# Fitting a nanobody to a DUF4286 protein

This site on a DUF4286 domain-containing protein from Chitinophagia poses a mixed chemical problem. Its strands expose hydrophobic side chains, while the neighboring helical surface and loops carry charges. A nanobody has to cover the greasy surface without depriving polar groups of water or a partner.

Target: MIIYNVTIKIDNSIHDAWLQWMKEEHMPELMQTGLFAEYKLCRLLEQDDSEGPTYAAQYFCLSLEEYNEYISKHAPLLREKGLQKFGDKFIAFRTVMQVVS

Starting nanobody: QVQLQESGGGLVQAGGSLRLSCTTSGRTSDIYTVSWFRQAPGEEREFVGAIDLSDDSTYYADSVKGRFTISRDNAKNTFYLQMNSLKTEDTAVYYCAAGTVRIPGGRINFKIYWGQGTQVTVSS

Here is the predicted structure of the unmutated complex.
Amino acid sequence: MIIYNVTIKIDNSIHDAWLQWMKEEHMPELMQTGLFAEYKLCRLLEQDDSEGPTYAAQYFCLSLEEYNEYISKHAPLLREKGLQKFGDKFIAFRTVMQVVS
Amino acid sequence: QVQLQESGGGLVQAGGSLRLSCTTSGRTSDIYTVSWFRQAPGEEREFVGAIDLSDDSTYYADSVKGRFTISRDNAKNTFYLQMNSLKTEDTAVYYCAAGTVRIPGGRINFKIYWGQGTQVTVSS
């Protein structure tokens, strides 16, 4: 089991709009690729939220091959949509993890 | 601290080309993305394009896709915006921005640093 983890800091001014977009458009669009079995959207606790909250969007793949297909074939366009819409008001970084227990 | 300096702006005829530079200094190892934005007078700042430093993936706004290209020179800590087939609508102040991430003591610290901007004017 592979977890594609995206950690996202959201400016306070776009928080509600971004959260709605994530739930209603972006995360469903990732799931429609057929490459992920499930997803979680989590708010990070114990962070400095003075400029805005931090979230982790986690997408669960059965294999590294499916993850690599997402990255090569789908991620560029999907990332562009987010940058086009919210570009100067969010910052994200990505990690890939293997479940070991 | 990251500092950014844009250069290469100026006056160019429609259909022409121009290359902007963004030189980064300071704690440049913390940079994970570099982005270009533009702002025309009386308008909101608009996304132009970005490069993700982890894999050199590039992203572009629909209005510039196919005409603008982002590249970098790691030896010079410099990022380029090559602008081709310029239109009068591309007239704006262009800014580069660097996204940084640090995780001191398990807290995630994100910051965006901005350059001063460089004017691009496209005449008909």

All structures and outcomes here come from computation, not from measured binding. Numbering runs sequentially along each chain, without an antibody scheme, and residues belong to the nanobody unless labeled as the target's.

At the start, Y32 in the CDR1 loop and V101, F110 and I112 in CDR3 cover the strand surface around target I91 and F93. Y59 in CDR2 lies against the helix, and several framework residues also reach the target. Each variant is compared with the baseline, the best design so far, and only those that rank better are carried forward.

## Y32→F

Y32→F in CDR1 is predicted to improve binding and becomes the baseline. Tyrosine rests on target I91 and A92 and hydrogen-bonds to the latter's backbone. Phenylalanine gives up that bond but adds contact with target F93. Nonpolar coverage may be worth more here than a hydroxyl, which must shed water to bond.

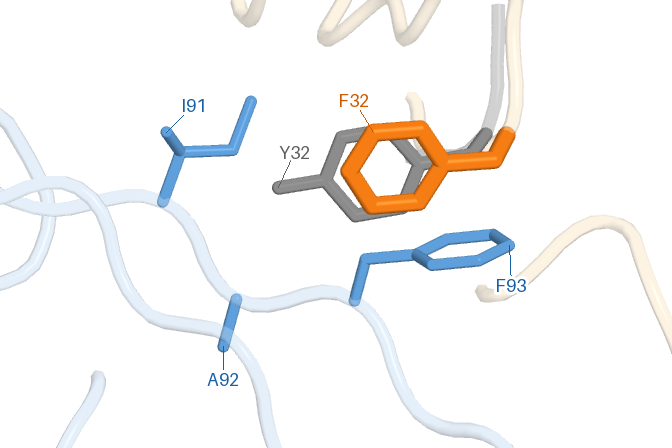
Y32→F beside target I91, A92 and F93, with the old side chain gray, the new one orange and target residues blue. The close-ups each come from a single predicted structure, whose polar contacts are dashed; the text follows the consensus of the predictions, so the two can differ.

## F32→I

With F32→I, predicted binding is essentially unchanged, so F32 stays. Isoleucine retains only target I91 from the ring's contacts. Elsewhere, K111 gains a salt bridge to target E51, while R45 approaches the like-charged target K89. These changes may offset one another.

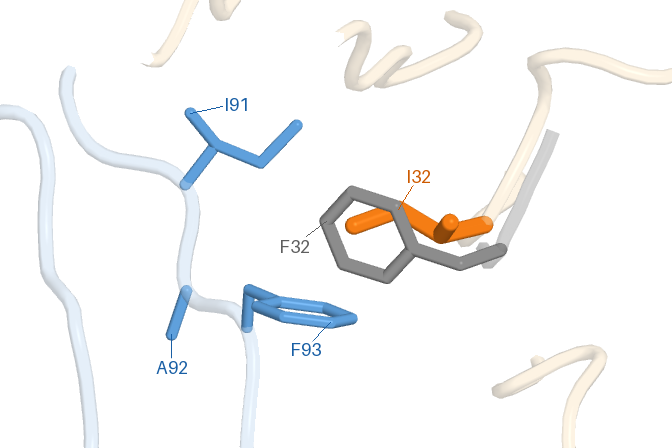
F32→I near target I91, A92 and F93.

## V101→W

V101→W in CDR3 is expected to hurt. Both side chains lie against target F93, so the much larger ring finds no new partner. Its bulk may shift the fit, and R45 again comes near the positive target K89.

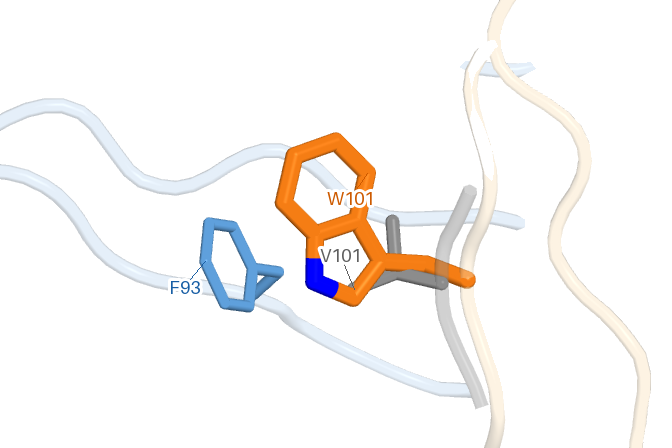
V101→W beside target F93.

## Y59→I and K111→R

Combining Y59→I in CDR2 with K111→R in CDR3 ranks worse. Isoleucine still meets target R79, E80 and L83, but loses target P76 and the hydrogen bond to target R79. The Y60 backbone also loses its bond to target E80, which now has the acidic D62 nearby. Position 111 only grazes target I91 either way, making Y59→I the likelier cause, although the pair cannot prove it.

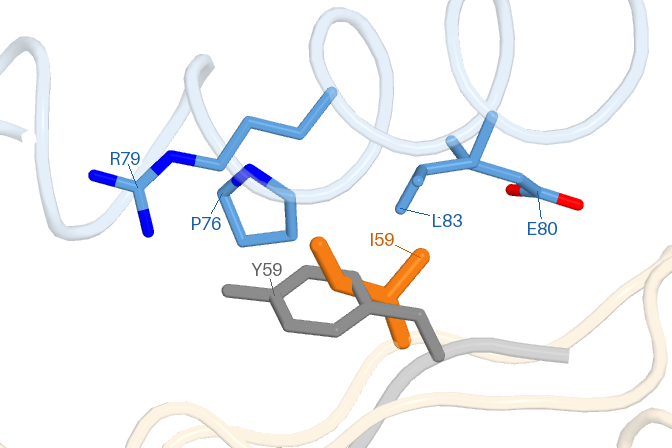
Y59→I with target P76, R79, E80 and L83.

## F32→H

Predicted binding is reduced by F32→H. Histidine keeps contact with target F93 but loses target I91 and A92, and a new salt bridge from D52 to target R94 does not make up the difference. As with tyrosine, a more polar ring seems less suited to this patch.

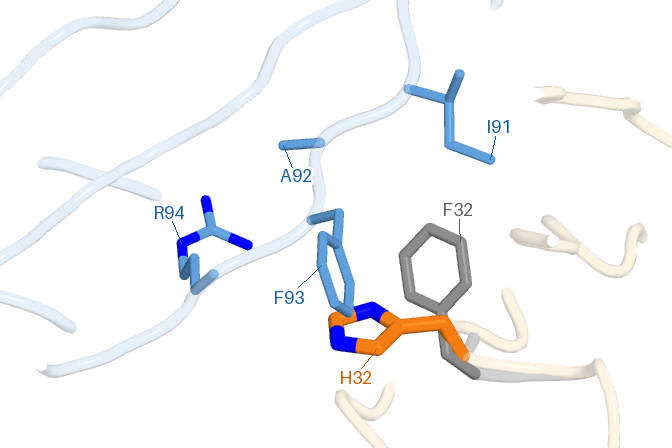
F32→H near target I91, A92, F93 and R94.

## F32→W and I112→F

Together, F32→W and I112→F are predicted to impair binding. Tryptophan touches target F93 and bonds to the backbone of target A92, but leaves target I91. Position 112 contacts that isoleucine before and after. The larger side chains may fit less well, though neither can be blamed alone.

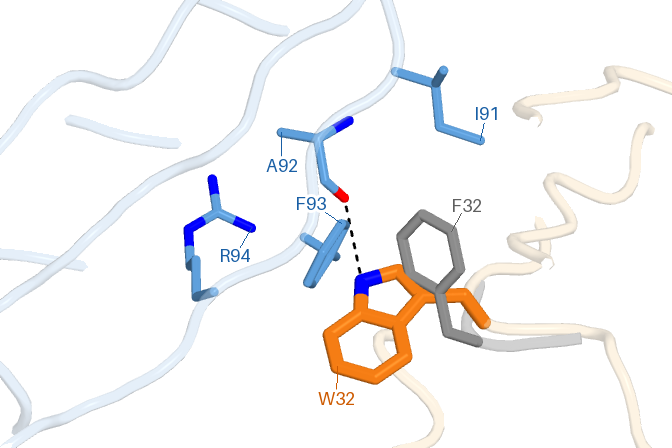
F32→W near target I91, A92, F93 and R94.

## Y59→R

Y59→R ranks far worse. Tyrosine spans target P76, R79, E80 and L83, whereas the arginine variant cannot be placed reliably, leaving its contacts unknown. Lost ring packing and repulsion from target R79 are plausible reasons.

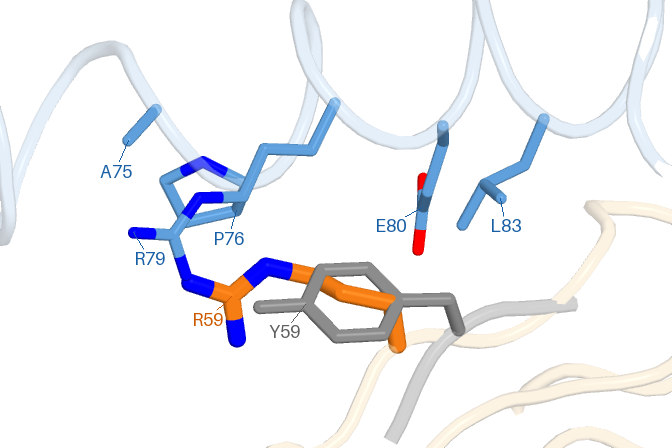
Y59→R with target P76, R79, E80 and L83.

## Y59→W

Y59→W is expected to hurt greatly. This variant also lacks a trustworthy bound model. Aromatic character alone appears insufficient, and tyrosine's shape and hydrogen bond to target R79 may both matter.

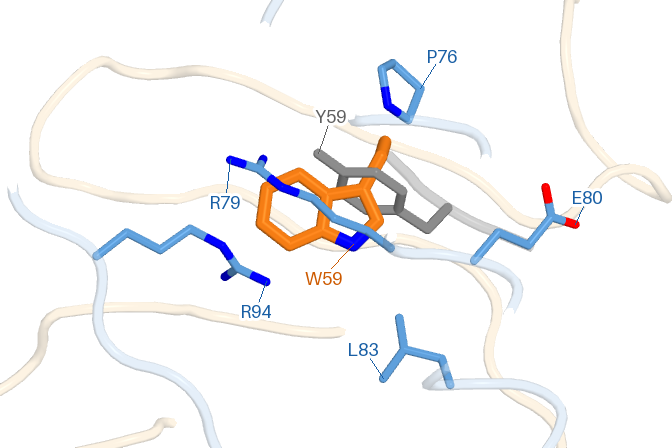
Y59→W with target P76, R79, E80 and L83.

## G99→I

G99→I in CDR3 ranks about level with the baseline and is not kept. Glycine scarcely reaches target I91, while isoleucine settles against it. An added hydrophobic contact does not guarantee a predicted gain.

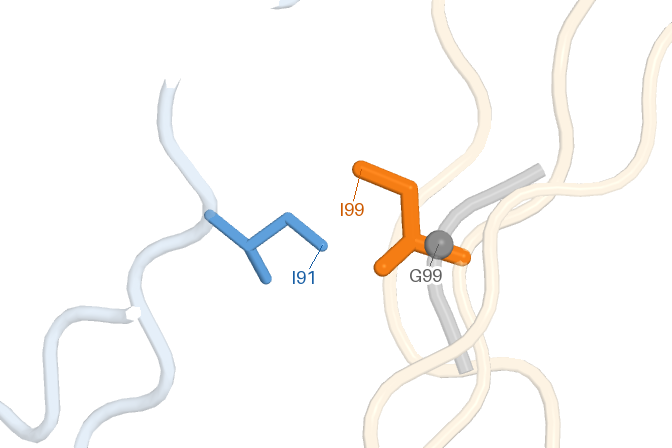
G99→I beside target I91.

## V101→A and G106→R

The CDR3 substitutions V101→A and G106→R together reduce predicted binding. Alanine still touches target F93. Where glycine only brushed target Q47, arginine makes a backbone hydrogen bond to it and a salt bridge to target E46. D52 also pairs with target R94. Exposed salt bridges often bring little net benefit, and lost valine surface or glycine flexibility could outweigh them, but the two effects are not separated.

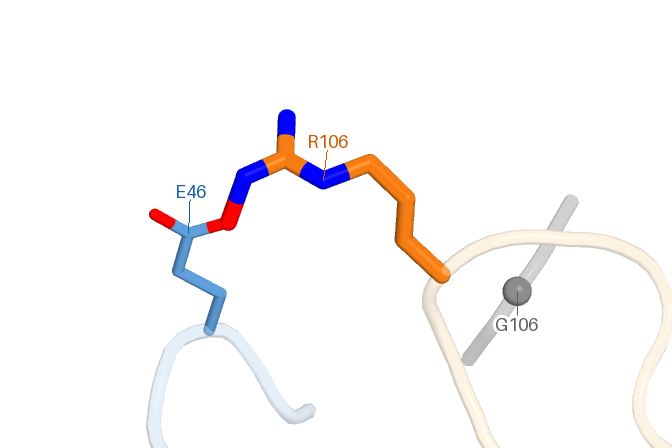
G106→R beside target E46.

## F110→Y

F110→Y in CDR3 is predicted to impair binding severely. Both rings contact target T7, K9, I91 and F93, so the contacts do not explain the drop. One possibility is that the added hydroxyl is crowded or buried without a partner.

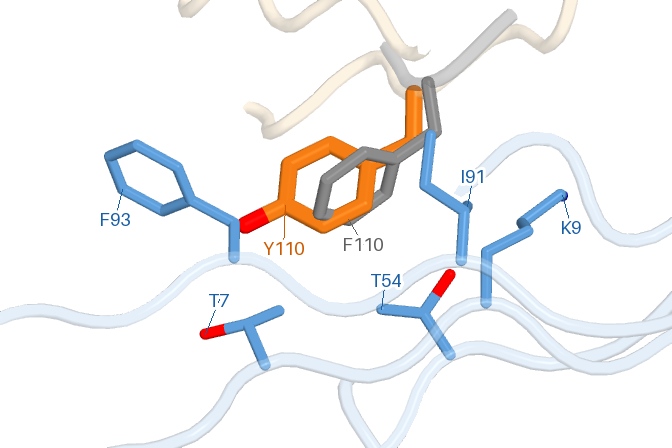
F110→Y among target T7, K9, T54, I91 and F93.

## F110→D

Predicted binding is sharply reduced with F110→D, and no dependable bound arrangement emerges. Aspartate would replace the ring covering target I91 and F93 with a short, charged group. Burying that charge probably costs more than nearby target K9 could repay.

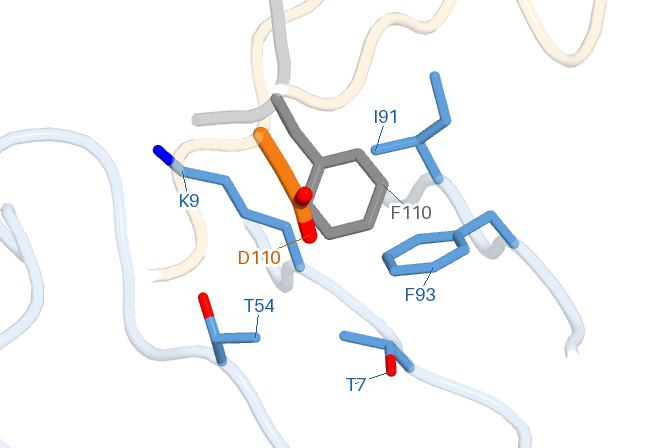
F110→D among target T7, K9, T54, I91 and F93.

## S54→D and I112→R

Pairing S54→D in CDR2 with I112→R in CDR3 is expected to help, and both join F32 in the baseline. Position 112 trades packing against target I91 for a hydrogen bond to the backbone of target D88, a natural role for arginine's long, hydrogen-donating side chain. Position 54 has no persistent target contact in either form. It could still act through charge or loop shape, so the credit belongs to the pair.

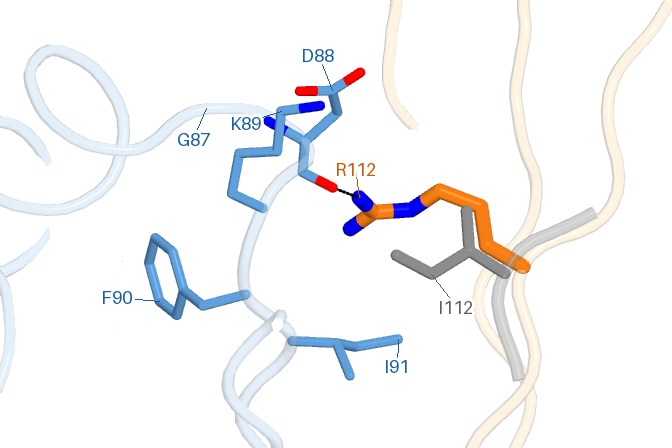
I112→R alongside target residues G87 through I91.

## R112→Y

R112→Y makes no clear difference to predicted binding, and R112 remains. Tyrosine replaces the backbone hydrogen bond with packing against target D88 and I91. This position seems to accept either kind of interaction.

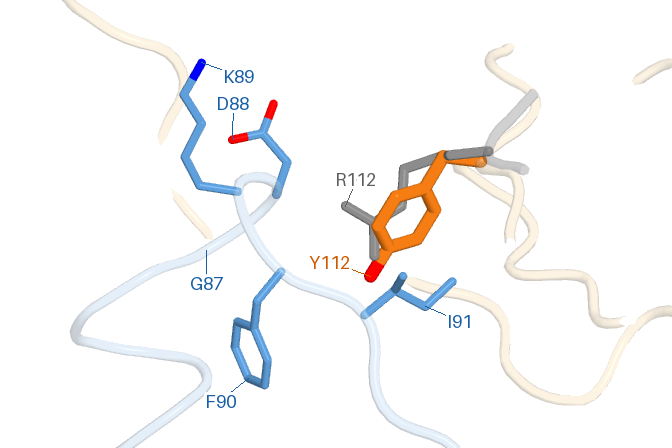
R112→Y alongside target residues G87 through I91.

## F110→L

F110→L ranks better and is carried forward. Leucine keeps the contacts with target T7, K9, I91 and F93. Around it, I108 exchanges target L44 for target T7, and R112 gains contact with target I91. A smaller nonpolar side chain may let CDR3 settle more comfortably, without the polar group that tyrosine or aspartate brings.

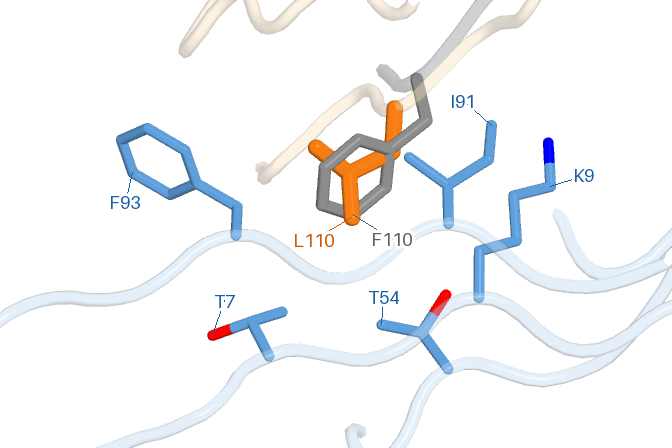
F110→L among target T7, K9, T54, I91 and F93.

## Y59→R on the L110 baseline

In this setting, Y59→R is again predicted to impair binding greatly. Tyrosine's broad helix contact shrinks to target R79 alone, with two positive charges now close together. D62 loses its backbone bond to target Q84 and nears the acidic target E80, while L110 and R112 both lose target I91. A local mismatch appears to disturb the wider interface.

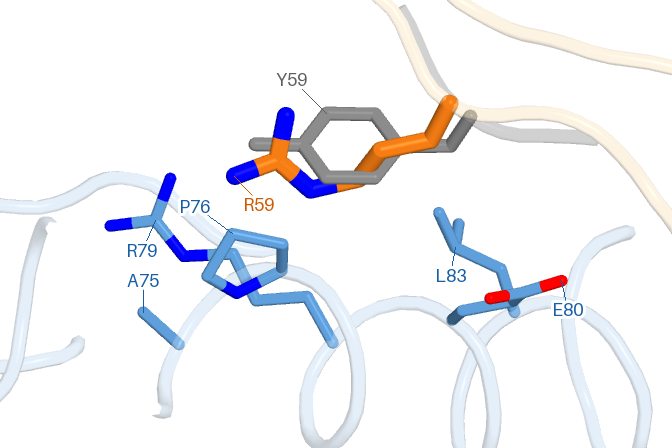
Y59→R with target P76, R79, E80 and L83.

## G99→A

Predicted binding is improved by G99→A, which enters the baseline. Glycine has no lasting target contact here, alanine only skims target I91, and R112 loses a bond to the backbone of target G87. These contacts do not account for the gain. Alanine may restrain the loop without the bulk of isoleucine, although that substitution was tried on an earlier baseline.

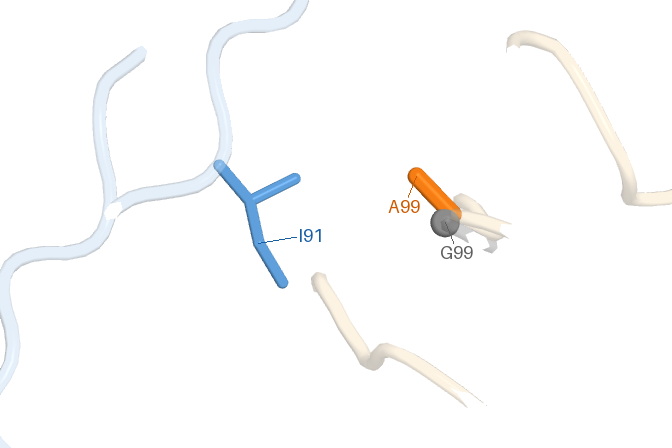
G99→A beside target I91.

## The resulting design

The best design carries Y32→F, S54→D, G99→A, F110→L and I112→R. It ranks far better than the starting nanobody, and its interface is predicted with confidence.

Final nanobody: QVQLQESGGGLVQAGGSLRLSCTTSGRTSDIFTVSWFRQAPGEEREFVGAIDLDDDSTYYADSVKGRFTISRDNAKNTFYLQMNSLKTEDTAVYYCAAATVRIPGGRINLKRYWGQGTQVTVSS

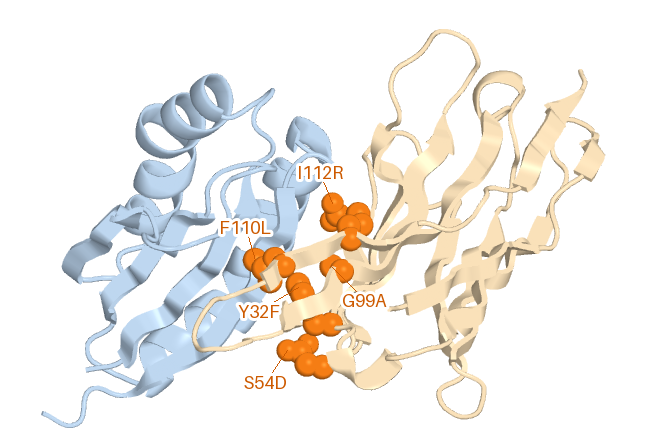
The final complex, with the target pale blue, the nanobody pale orange and side chains that differ from the start as orange spheres.

## What this target wants from a binder

Over target I91 and F93, the predictions favor moderately sized nonpolar side chains: phenylalanine at 32, with isoleucine comparable, valine at 101 and leucine at 110. They disfavor histidine at 32, tryptophan at 101 and especially tyrosine or aspartate at 110. Nearby, alanine is preferred to glycine at 99.

On the helix, they favor keeping Y59 and strongly disfavor arginine or tryptophan there. Around it, the modelled interface retains salt bridges from D52 to target R79 and from K65 to target E80, with F47 against target L83.

At target D88, the framework supplies packing from F37 and W114 and a salt bridge from R45, none of them tested by substitution. Position 112 can be arginine or tyrosine when D54 is present. Across the site, the predictions favor matching size and polarity over simply adding bulk or salt bridges.